Nanobody substitutions at a helix-and-loop site on proteasome assembly chaperone 1

The site on proteasome assembly chaperone 1 from Adineta steineri posed a problem of mixed chemistry. Its helices and loops set leucine, isoleucine and phenylalanine beside aspartate, lysine and arginine, so a binder had to cover nonpolar surface without stranding charges. All structures and binding effects described here were computed, and none was measured.

Target sequence: MDEYRQVLLDEIEWIVDVATIYHLEICEHDFFIGAIIEIMNLSPDLDSLKLSSIKLPTTTLLSIEEREEISFIVDNNEITKVYLEKMNKFDDVLFLIDLFPELKYLQIGCTSDIDINLFLQIILMKIHNKTDSNLHLLAISIPTADDSMMERIQNIIDCKSLLFNYTIKRTYDTIFLQMK

Starting nanobody sequence: QVQLQESGGGLVQAGGSLRLSCAASGNIDNIFTMGWYRQAPGKERELVASIFIPGSTRYADSVKGRFTISRDNAKNTVYLQMNSLKPEDTAVYYCAAGTLKYSYLLFPKPEAVDYWGQGTQVTVSS

The predicted pose of the binder on its target:
Amino acid sequence: MDEYRQVLLDEIEWIVDVATIYHLEICEHDFFIGAIIEIMNLSPDLDSLKLSSIKLPTTTLLSIEEREEISFIVDNNEITKVYLEKMNKFDDVLFLIDLFPELKYLQIGCTSDIDINLFLQIILMKIHNKTDSNLHLLAISIPTADDSMMERIQNIIDCKSLLFNYTIKRTYDTIFLQMK
Amino acid sequence: QVQLQESGGGLVQAGGSLRLSCAASGNIDNIFTMGWYRQAPGKERELVASIFIPGSTRYADSVKGRFTISRDNAKNTVYLQMNSLKPEDTAVYYCAAGTLKYSYLLFPKPEAVDYWGQGTQVTVSS
């Protein structure tokens, strides 16, 4: 853990001693998920997490130790709200959905060159196939979001029957899908 | 349902190359992960390589740098290019496909596989 991460964790520890913390923002880019265990141990009431970007293990299968660490996080967190400022890969979002089984609200920042059709098919299919999914709100921030993109999104969802009871709204560059 | 048709197996000398192909047909709209497993005699079926449809790939350590998985989206076909083959690579290779029902990317276990091919024999002679 680099010096900046350790300083942040020390400051969080002091704050937790004097207050209850429900929301945490981590500004470090390409954040490794392992430090989340320490944060959760320090902040048992945490239910909301904001991340700048994450770095997943690449190219190799997870080791036994990595799977056990991830399983511990999955079993021992009650986080319901996750904000990811920058998605590097679609895998990042799939990983967060699996990591936080109680997730109700997910906001994702994307680049303007995202394949929104493919993204929606993958993410909504993941949510549909997950038997314990509680996701109520998916927010997607795309710098070039406009009414034409909204129309394409609604057409994809309806044509492929990806959701049944939903609403869709746009505020500036953010598209909100409310489900259930 | 989804059908997986494998081809490209055979006998090759150590150091040689083979290219396996797996064509998917049927109701493939829900298929977002494909991969190759292998089973040597007397051993458990193990993941060799997988591809998440947007392009992310994963490899077993034993094949990393030697094998390359790729996909032709237009043909719904996945390929495994196997270079620098070793006798230890001798196995039946199975094409596999999944619907993201399980955490295939996070926990690549055989139960994440919804559909299997029939298998193709790869034999590497010394």
């Amino acid at each position: 853990m680099d010096e900046y991460r350790q300083v942040l964790l020390d400051e969080i520890e002091w704050i937790v001693d004097v207050a209850t913390i429900y929301h945490l923002e981590i500004c470090e880019h390409d954040f490794f998920i392992g430090a989340i265990i320490e944060i959760m141990n320090l902040s048992p009431d945490l239910d909301s997490l904001k991340l700048s970007s994450i770095k997943l293990p690449t190219t190799t299968l997870l080791s036994i130790e990595e799977r056990e660490e991830i399983s511990f996080i999955v079993d021992n967190n009650e986080i319901t709200k996750v904000y990811l400022e920058k998605m590097n890969k679609f895998d990042d979002v799939l990983f967060l959905i699996d990591l936080f089984p109680e997730l109700k609200y997910l906001q994702i920042g994307c680049t303007s060159d995202i394949d929104i059709n493919l993204f929606l098919q993958i993410i909504l299919m993941k949510i549909h196939n997950k038997t314990d999914s509680n996701l109520h709100l998916l927010a997607i921030s795309i710098p070039t979001a406009d009414d034409s993109m909204m129309e394409r999104i609604q057409n994809i969802i309806d044509c492929k029957s990806l959701l049944f009871n939903y609403t869709i709204k746009r505020t500036y560059d953010t598209i909100f899908l409310q489900m259930k | 349902q989804v059908q997986l048709q494998e081809s490209g197996g055979g006998l090759v000398q150590a150091g040689g190359s083979l290219r396996l192909s797996c064509a998917a047909s049927g109701n493939i709209d829900n298929i977002f992960t494909m991969g190759w497993y292998r089973q040597a005699p007397g051993k458990e079926r193990e993941l060799v390589a997988s591809i998440f449809i947007p392009g992310s790939t994963r490899y077993a350590d034993s094949v990393k740098g030697r094998f390359t998985i790729s996909r032709d989206n237009a043909k719904n076909t996945v390929y495994l290019q196997m270079n620098s083959l070793k006798p230890e690579d001798t196995a039946v290779y199975y094409c596999a496909a999944g619907t993201l029902k399980y955490s295939y990317l996070l926990f690549p276990k055989p139960e994440a596989v919804d559909y299997w091919g029939q298998g193709t024999q790869v034999t590497v002679s010394s």

Residues were numbered sequentially along each chain, not by an antibody scheme. All substitutions were in the binder, and each mutant was built on and compared with the baseline, the best design at that point.

The first mutant, F52->I, replaced a CDR2 ring that lay against target F90, D91, L94 and I122. Predicted binding went down sharply. No reliable bound arrangement emerged, suggesting that the smaller, branched isoleucine could not span this largely nonpolar patch.

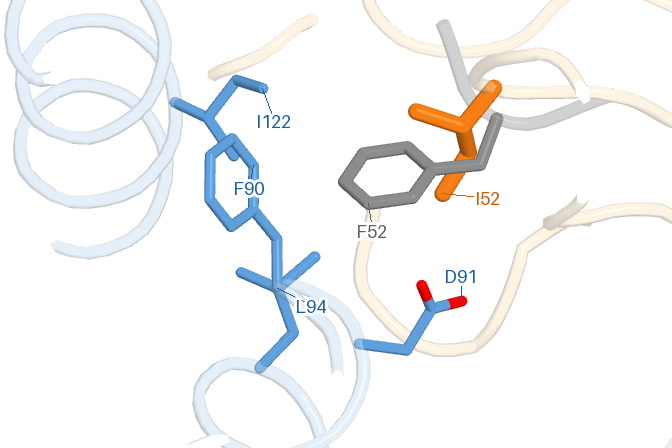
Position 52 in F52->I, overlaid on the earlier pose, with the old side chain in gray, the new one in orange and target F90, D91, L94 and I122 in blue. Each close-up shows one of several predicted models, with close polar atoms joined by dashes; some don't hold up in repeat predictions, and the text doesn't count them.

F107->S removed a CDR3 ring that only grazed target S71. With it in place, the target was predicted to be engaged less well than by the baseline. Serine made no persistent contact. So little was lost directly that the ring may instead have been supporting the loop.

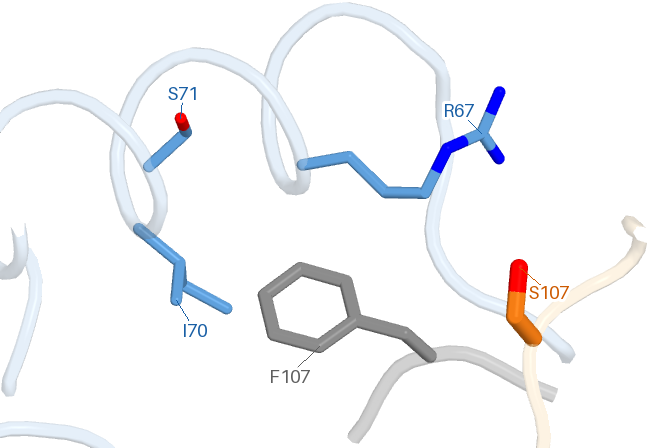
F107->S beside target R67, I70 and S71.

Y104->P replaced a CDR3 tyrosine that had no lasting contact with the target. It was expected to strengthen the complex, and was carried forward. Proline settled against target L94, as did binder S103, which lost its packing with target D98. Binder L105 reached target L62, and the binder K101 backbone hydrogen-bonded to target K126. Proline restricts the backbone and probably favored a loop shape that fitted the site.

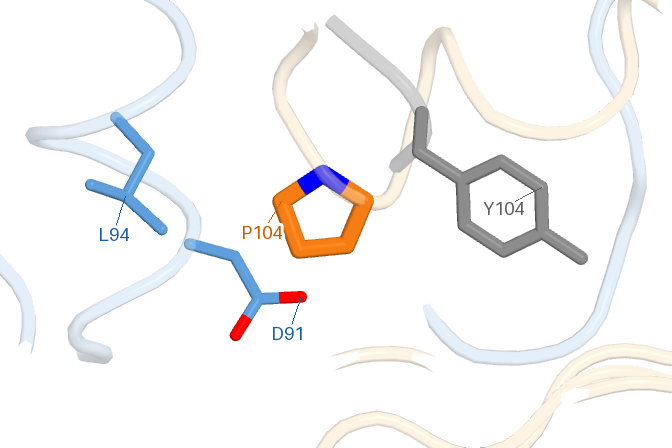
Y104->P near target D91 and L94, with the old binder overlaid on the new pose.

In T57->K/S103->W, the CDR2 threonine had brushed target T58 and T59, while the CDR3 serine had touched target L94 and hydrogen-bonded to target D98. Predicted affinity fell steeply. Lysine remained peripheral, and tryptophan kept no hydrogen bond to D98. Binder F107 gained target R67, but binder P104 and L105 lost target L94 and F95, respectively. The indole may have displaced the loop, although the substitutions were not tested separately.

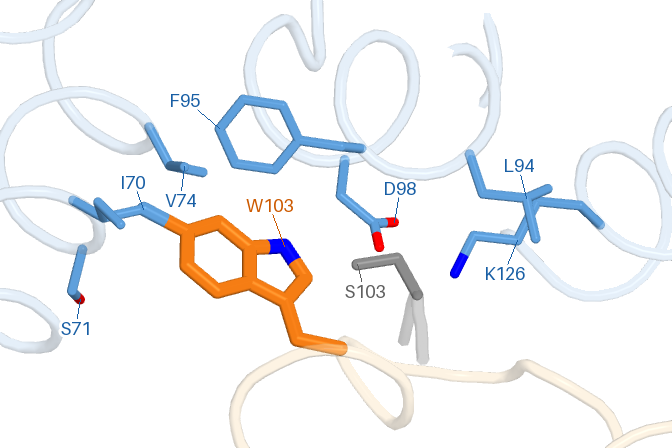
S103->W among target residues including L94, F95, D98 and K126.

S103->G/K109->R changed the same serine and a CDR3 lysine with no stable target contact. Next to the baseline, this mutant was predicted to bind better, and both substitutions were kept. Glycine preserved the backbone hydrogen bond to target D98, arginine lightly touched target R67, and binder P104 gained target D91. Removing a side chain may have let the loop sit closer, but neither substitution could be credited alone.

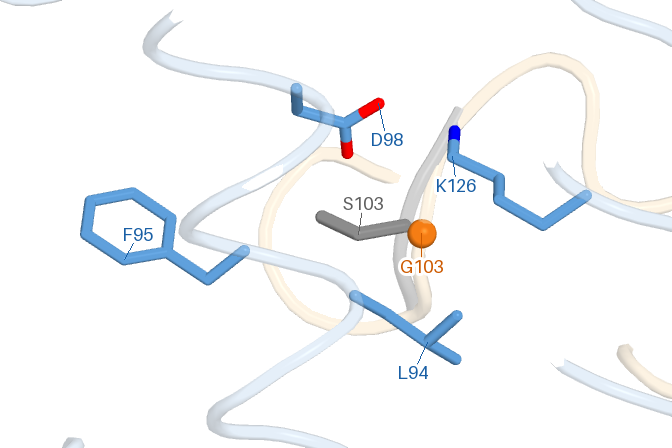
S103->G with target L94, F95, D98 and K126.

F32->Y/G103->T altered a CDR1 ring resting on target I122 and M125, along with the glycine bonded to target D98. Computed binding dropped markedly. Tyrosine kept I122, lost M125 and hydrogen-bonded to target Q121. Threonine lacked the D98 bond, the backbone bonds from binder T99 and K101 to target N129 and K126 disappeared, and binder P54 left I122. Crowding by the branched threonine was a plausible, unproven cause.

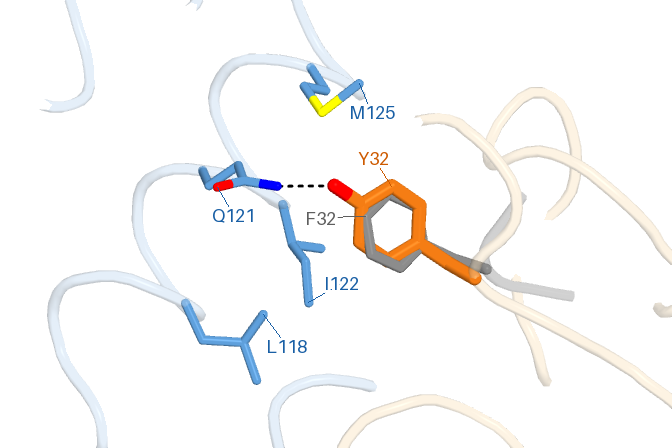
F32->Y beside target L118, Q121, I122 and M125.

S50->I/R58->Y/Y59->L changed the part of CDR2 facing a target loop. Serine had skimmed target L61, and tyrosine had paired backbone to backbone with target T59 and L61. Arginine had lain along target T59 to L61, bonded to the target P57 backbone and formed a salt bridge with target D91. The modelled mutant engaged the target far less well than the baseline. It gave no trustworthy pose; added bulk at 50 or 58 may have obstructed the pairing.

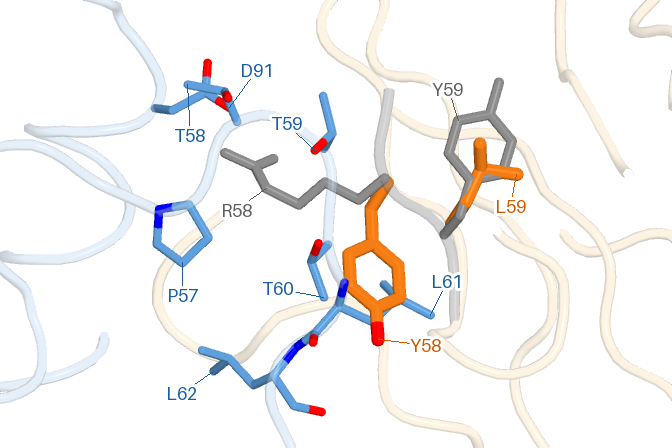
R58->Y and Y59->L, overlaid on the earlier pose, with target P57 to L62 and D91.

T57->I replaced only the threonine at the margin of target T58 and T59. It was expected to weaken the complex greatly. Isoleucine was just as marginal, yet binder R58 lost target T60, and backbone bonds from binder Y59 to target L61 and from binder F107 to target R67 were lost. The residue's own contacts did not explain the result.

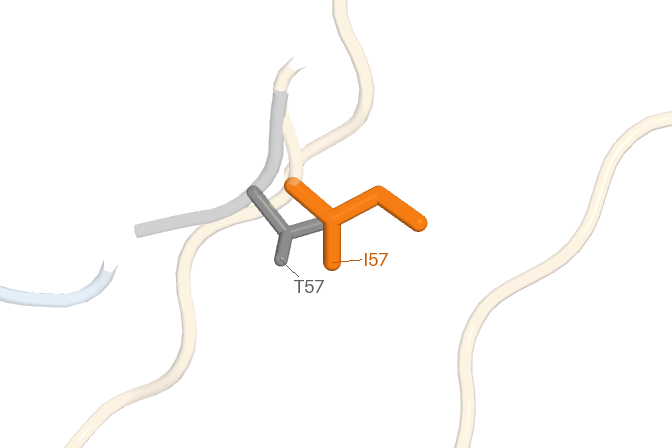
T57->I, with no target residue close enough to be drawn.

L105->G removed a CDR3 side chain nestled among target L56, P57, L62 and F95. Predicted affinity fell heavily. The mutant could not be placed with confidence, probably because glycine left this hydrophobic pocket empty and loosened the loop.

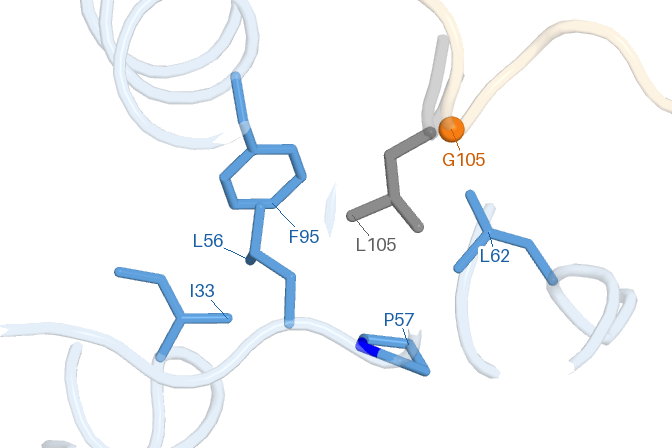
L105->G with target I33, L56, P57, L62 and F95.

Y59->W/P104->D/R109->L replaced the tyrosine paired with target T59 and L61, the proline against target D91 and L94, and the arginine near target R67. Relative to the baseline, the mutant was predicted to bind much worse. Tryptophan paired only with T59, aspartate merely grazed target D98 and K126, and leucine had no lasting partner. Binder R58 lost its packing along the target loop, despite new contacts elsewhere, such as binder L100 with target L94. A carboxylate near target D91 and D98 was a likely liability, though it was not isolated.

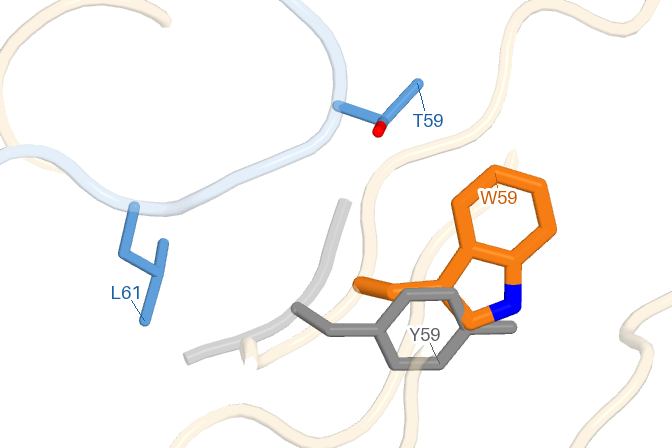
Y59->W beside target T59 and L61.

F32->Y/T57->I/P108->G changed the ring on target I122 and M125, the threonine bordering target T58 and T59, and a CDR3 proline just reaching target R67. Computed binding went up, and all three substitutions entered the baseline. Tyrosine retained I122, isoleucine stayed peripheral and glycine made no regular contact. Binder R109 gained a hydrogen bond to target S71, while binder L105 lost target P57 and binder F107 lost its bond to R67. Glycine may have allowed CDR3 to resettle, but no single cause was established. T57->I had fared badly alone, so its effect appeared to depend on context.

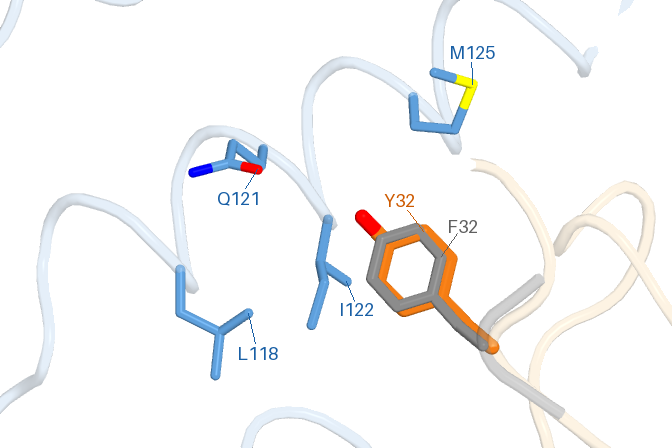
F32->Y with target L118, Q121, I122 and M125.

L100->D replaced a CDR3 leucine that leaned on target I122 and K126 and bonded to K126 through its backbone. With aspartate there, predicted engagement was far poorer than the baseline's. No dependable complex was obtained. Despite the nearby positive charge, the position apparently needed nonpolar contact with the isoleucine and the lysine's hydrocarbon stem.

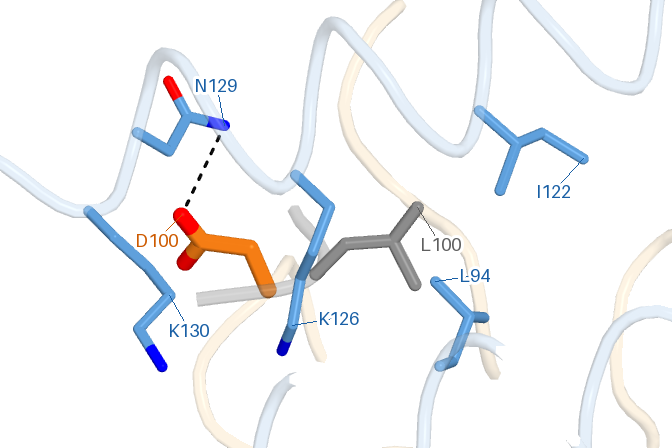
L100->D among target L94, I122, K126, N129 and K130.

L105->D put a charge in place of the leucine held by target L56, L62 and F95. It was expected to weaken the complex severely. The binding mode became uncertain, as it had with glycine. Burying a carboxylate there would presumably strip its water without supplying a polar partner.

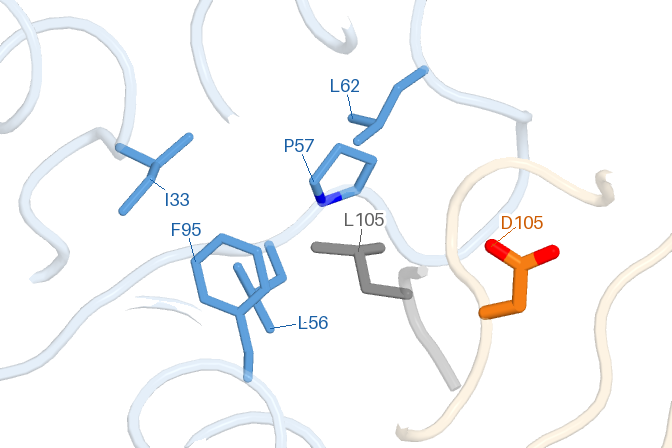
L105->D with target I33, L56, P57, L62 and F95.

R58->K/P104->N/R109->K replaced the arginine linking the target loop to target D91, the proline on target D91 and L94, and the arginine bonded to target S71. Predicted affinity fell a long way. No credible pose was found. Both lysines conserved charge, which made loss of the proline's shape a reasonable suspect without clearing them.

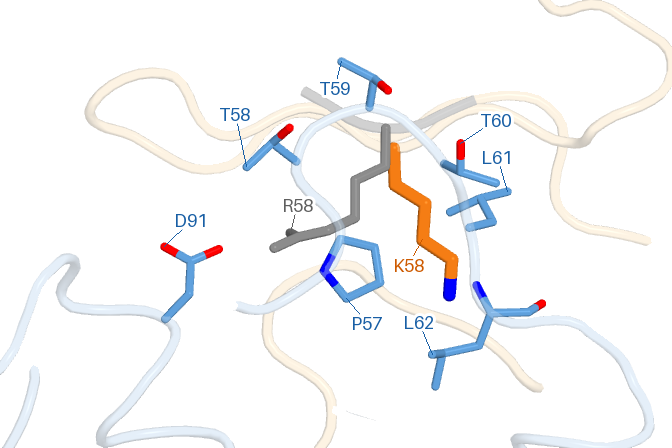
R58->K, overlaid on the earlier pose, with target P57 to L62 and D91.

R58->L/Y102->F/R109->K changed the same arginines and a CDR3 tyrosine at the fringe of target D98 and K126. The mutant was predicted to bind about as well as the baseline, which was retained. Leucine still lay along target T59 to L61, without the salt bridge or the bond to target P57. Phenylalanine stayed at the fringe, lysine kept the bond to target S71, and binder L105 regained P57. Packing at 58 thus seemed sufficient in this combination.

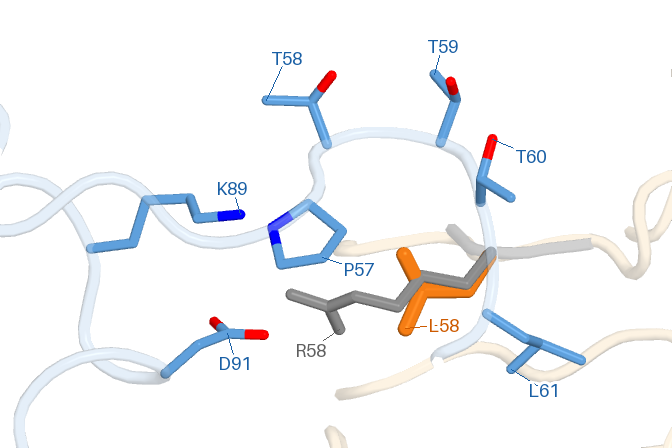
R58->L with target P57 to L61, K89 and D91.

S56->D/I57->S/Y59->L altered the CDR2 serine hydrogen-bonded to target D91, the isoleucine beside target T58 and T59, and the tyrosine paired with the target loop. Modelled binding stayed about level, and the baseline stood. Leucine preserved the backbone pairing, and the new serine remained peripheral. Aspartate touched target T58 and formed a salt bridge with target K89, but sat near the like charge of D91. Binder F52, P104 and R109 lost target I122, D91 and S71, respectively. Gains and losses may have cancelled.

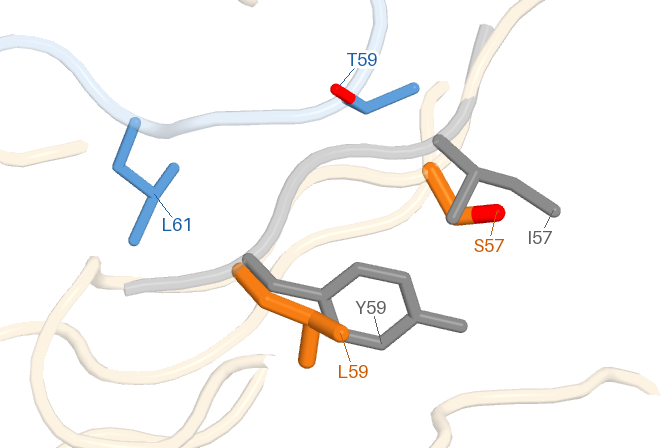
Y59->L and I57->S with target T59 and L61.

Y102->F/L105->F changed the tyrosine bordering target D98 and K126 and the leucine among target L56, L62 and F95. With both in place, predicted engagement was weaker than the baseline's. Position 102 remained marginal. F105 kept the pocket contacts and added target P57, but binder L106 lost target I70. Since Y102->F had appeared in a neutral mutant, the larger ring at 105 was the likelier cause, perhaps by shifting its neighbor.

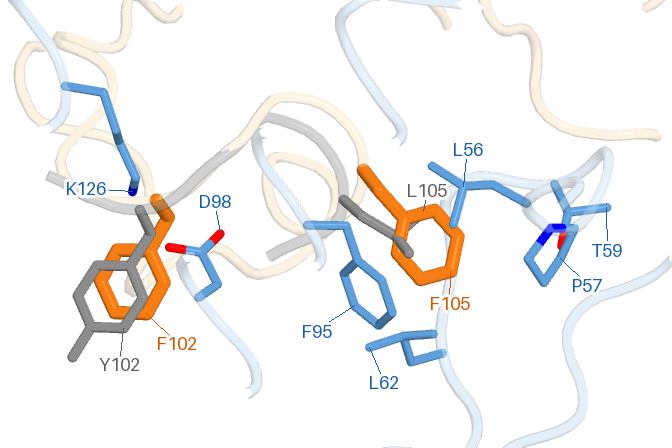
L105->F and Y102->F with target residues including L56, L62, F95, D98 and K126.

N30->L/Y102->E replaced a CDR1 asparagine resting on target M125 and the tyrosine near target D98 and K126. The pair was expected to weaken the complex. Both new residues made only glancing contact. Binder R58 lost target L61, binder R109 lost target S71, and framework K64 traded its hydrogen bond to target T60 for packing. Poorer contact with M125 or repulsion from D98 could have contributed, but the distant changes had no clear explanation.

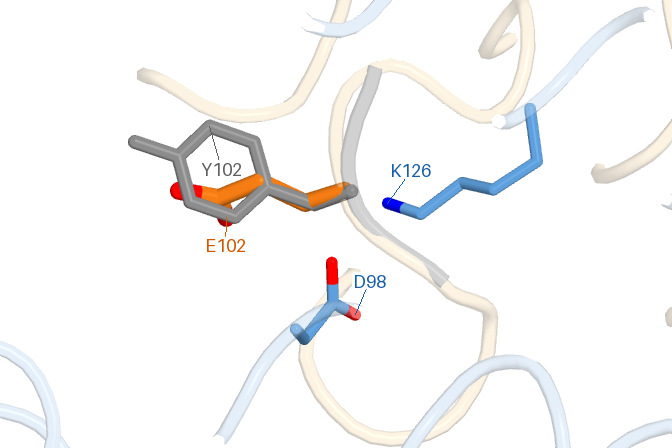
Y102->E beside target D98 and K126.

The best design overall carried F32->Y/T57->I/S103->G/Y104->P/P108->G/K109->R. It was predicted to bind far better than the starting nanobody, with a confidently modelled interface.

Final sequence: QVQLQESGGGLVQAGGSLRLSCAASGNIDNIYTMGWYRQAPGKERELVASIFIPGSIRYADSVKGRFTISRDNAKNTVYLQMNSLKPEDTAVYYCAAGTLKYGPLLFGRPEAVDYWGQGTQVTVSS

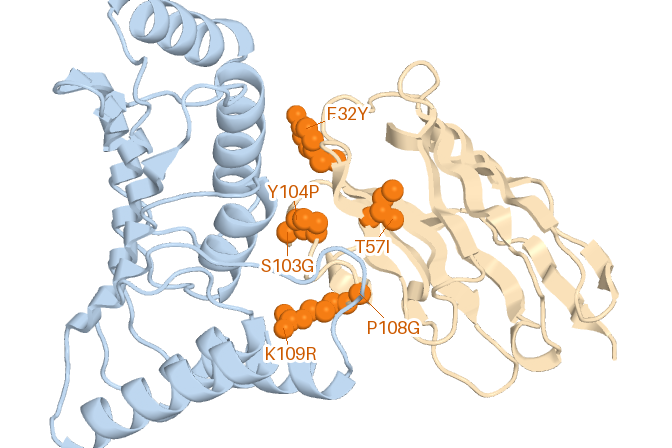
The final complex, with the target in pale blue, the binder in pale orange and side chains that differ from the start as orange spheres.

The predictions favored a hydrophobic center: an aromatic ring at binder 52 over target L94 and I122, leucine at binder 100 against target I122 and K126, and leucine at binder 105 among target L56, L62 and F95. Within CDR3 they favored proline at 104 and a small residue at 103, whose backbone could bond to target D98. Binder 58 and 59 held the target T59 to L61 loop through packing and backbone pairing, and each accepted leucine in a combined mutant. At the rim, either arginine or lysine at binder 109 could reach target S71.

The predictions argued against isoleucine at binder 52, aspartate at 100 or 105, glycine at 105 and serine at 107. Less certainly, because other substitutions accompanied them, they disfavored bulk or branching at 103, polar replacements for proline 104 and a ring at 105. Position 57 showed no consistent preference and was best judged together with the changes around it.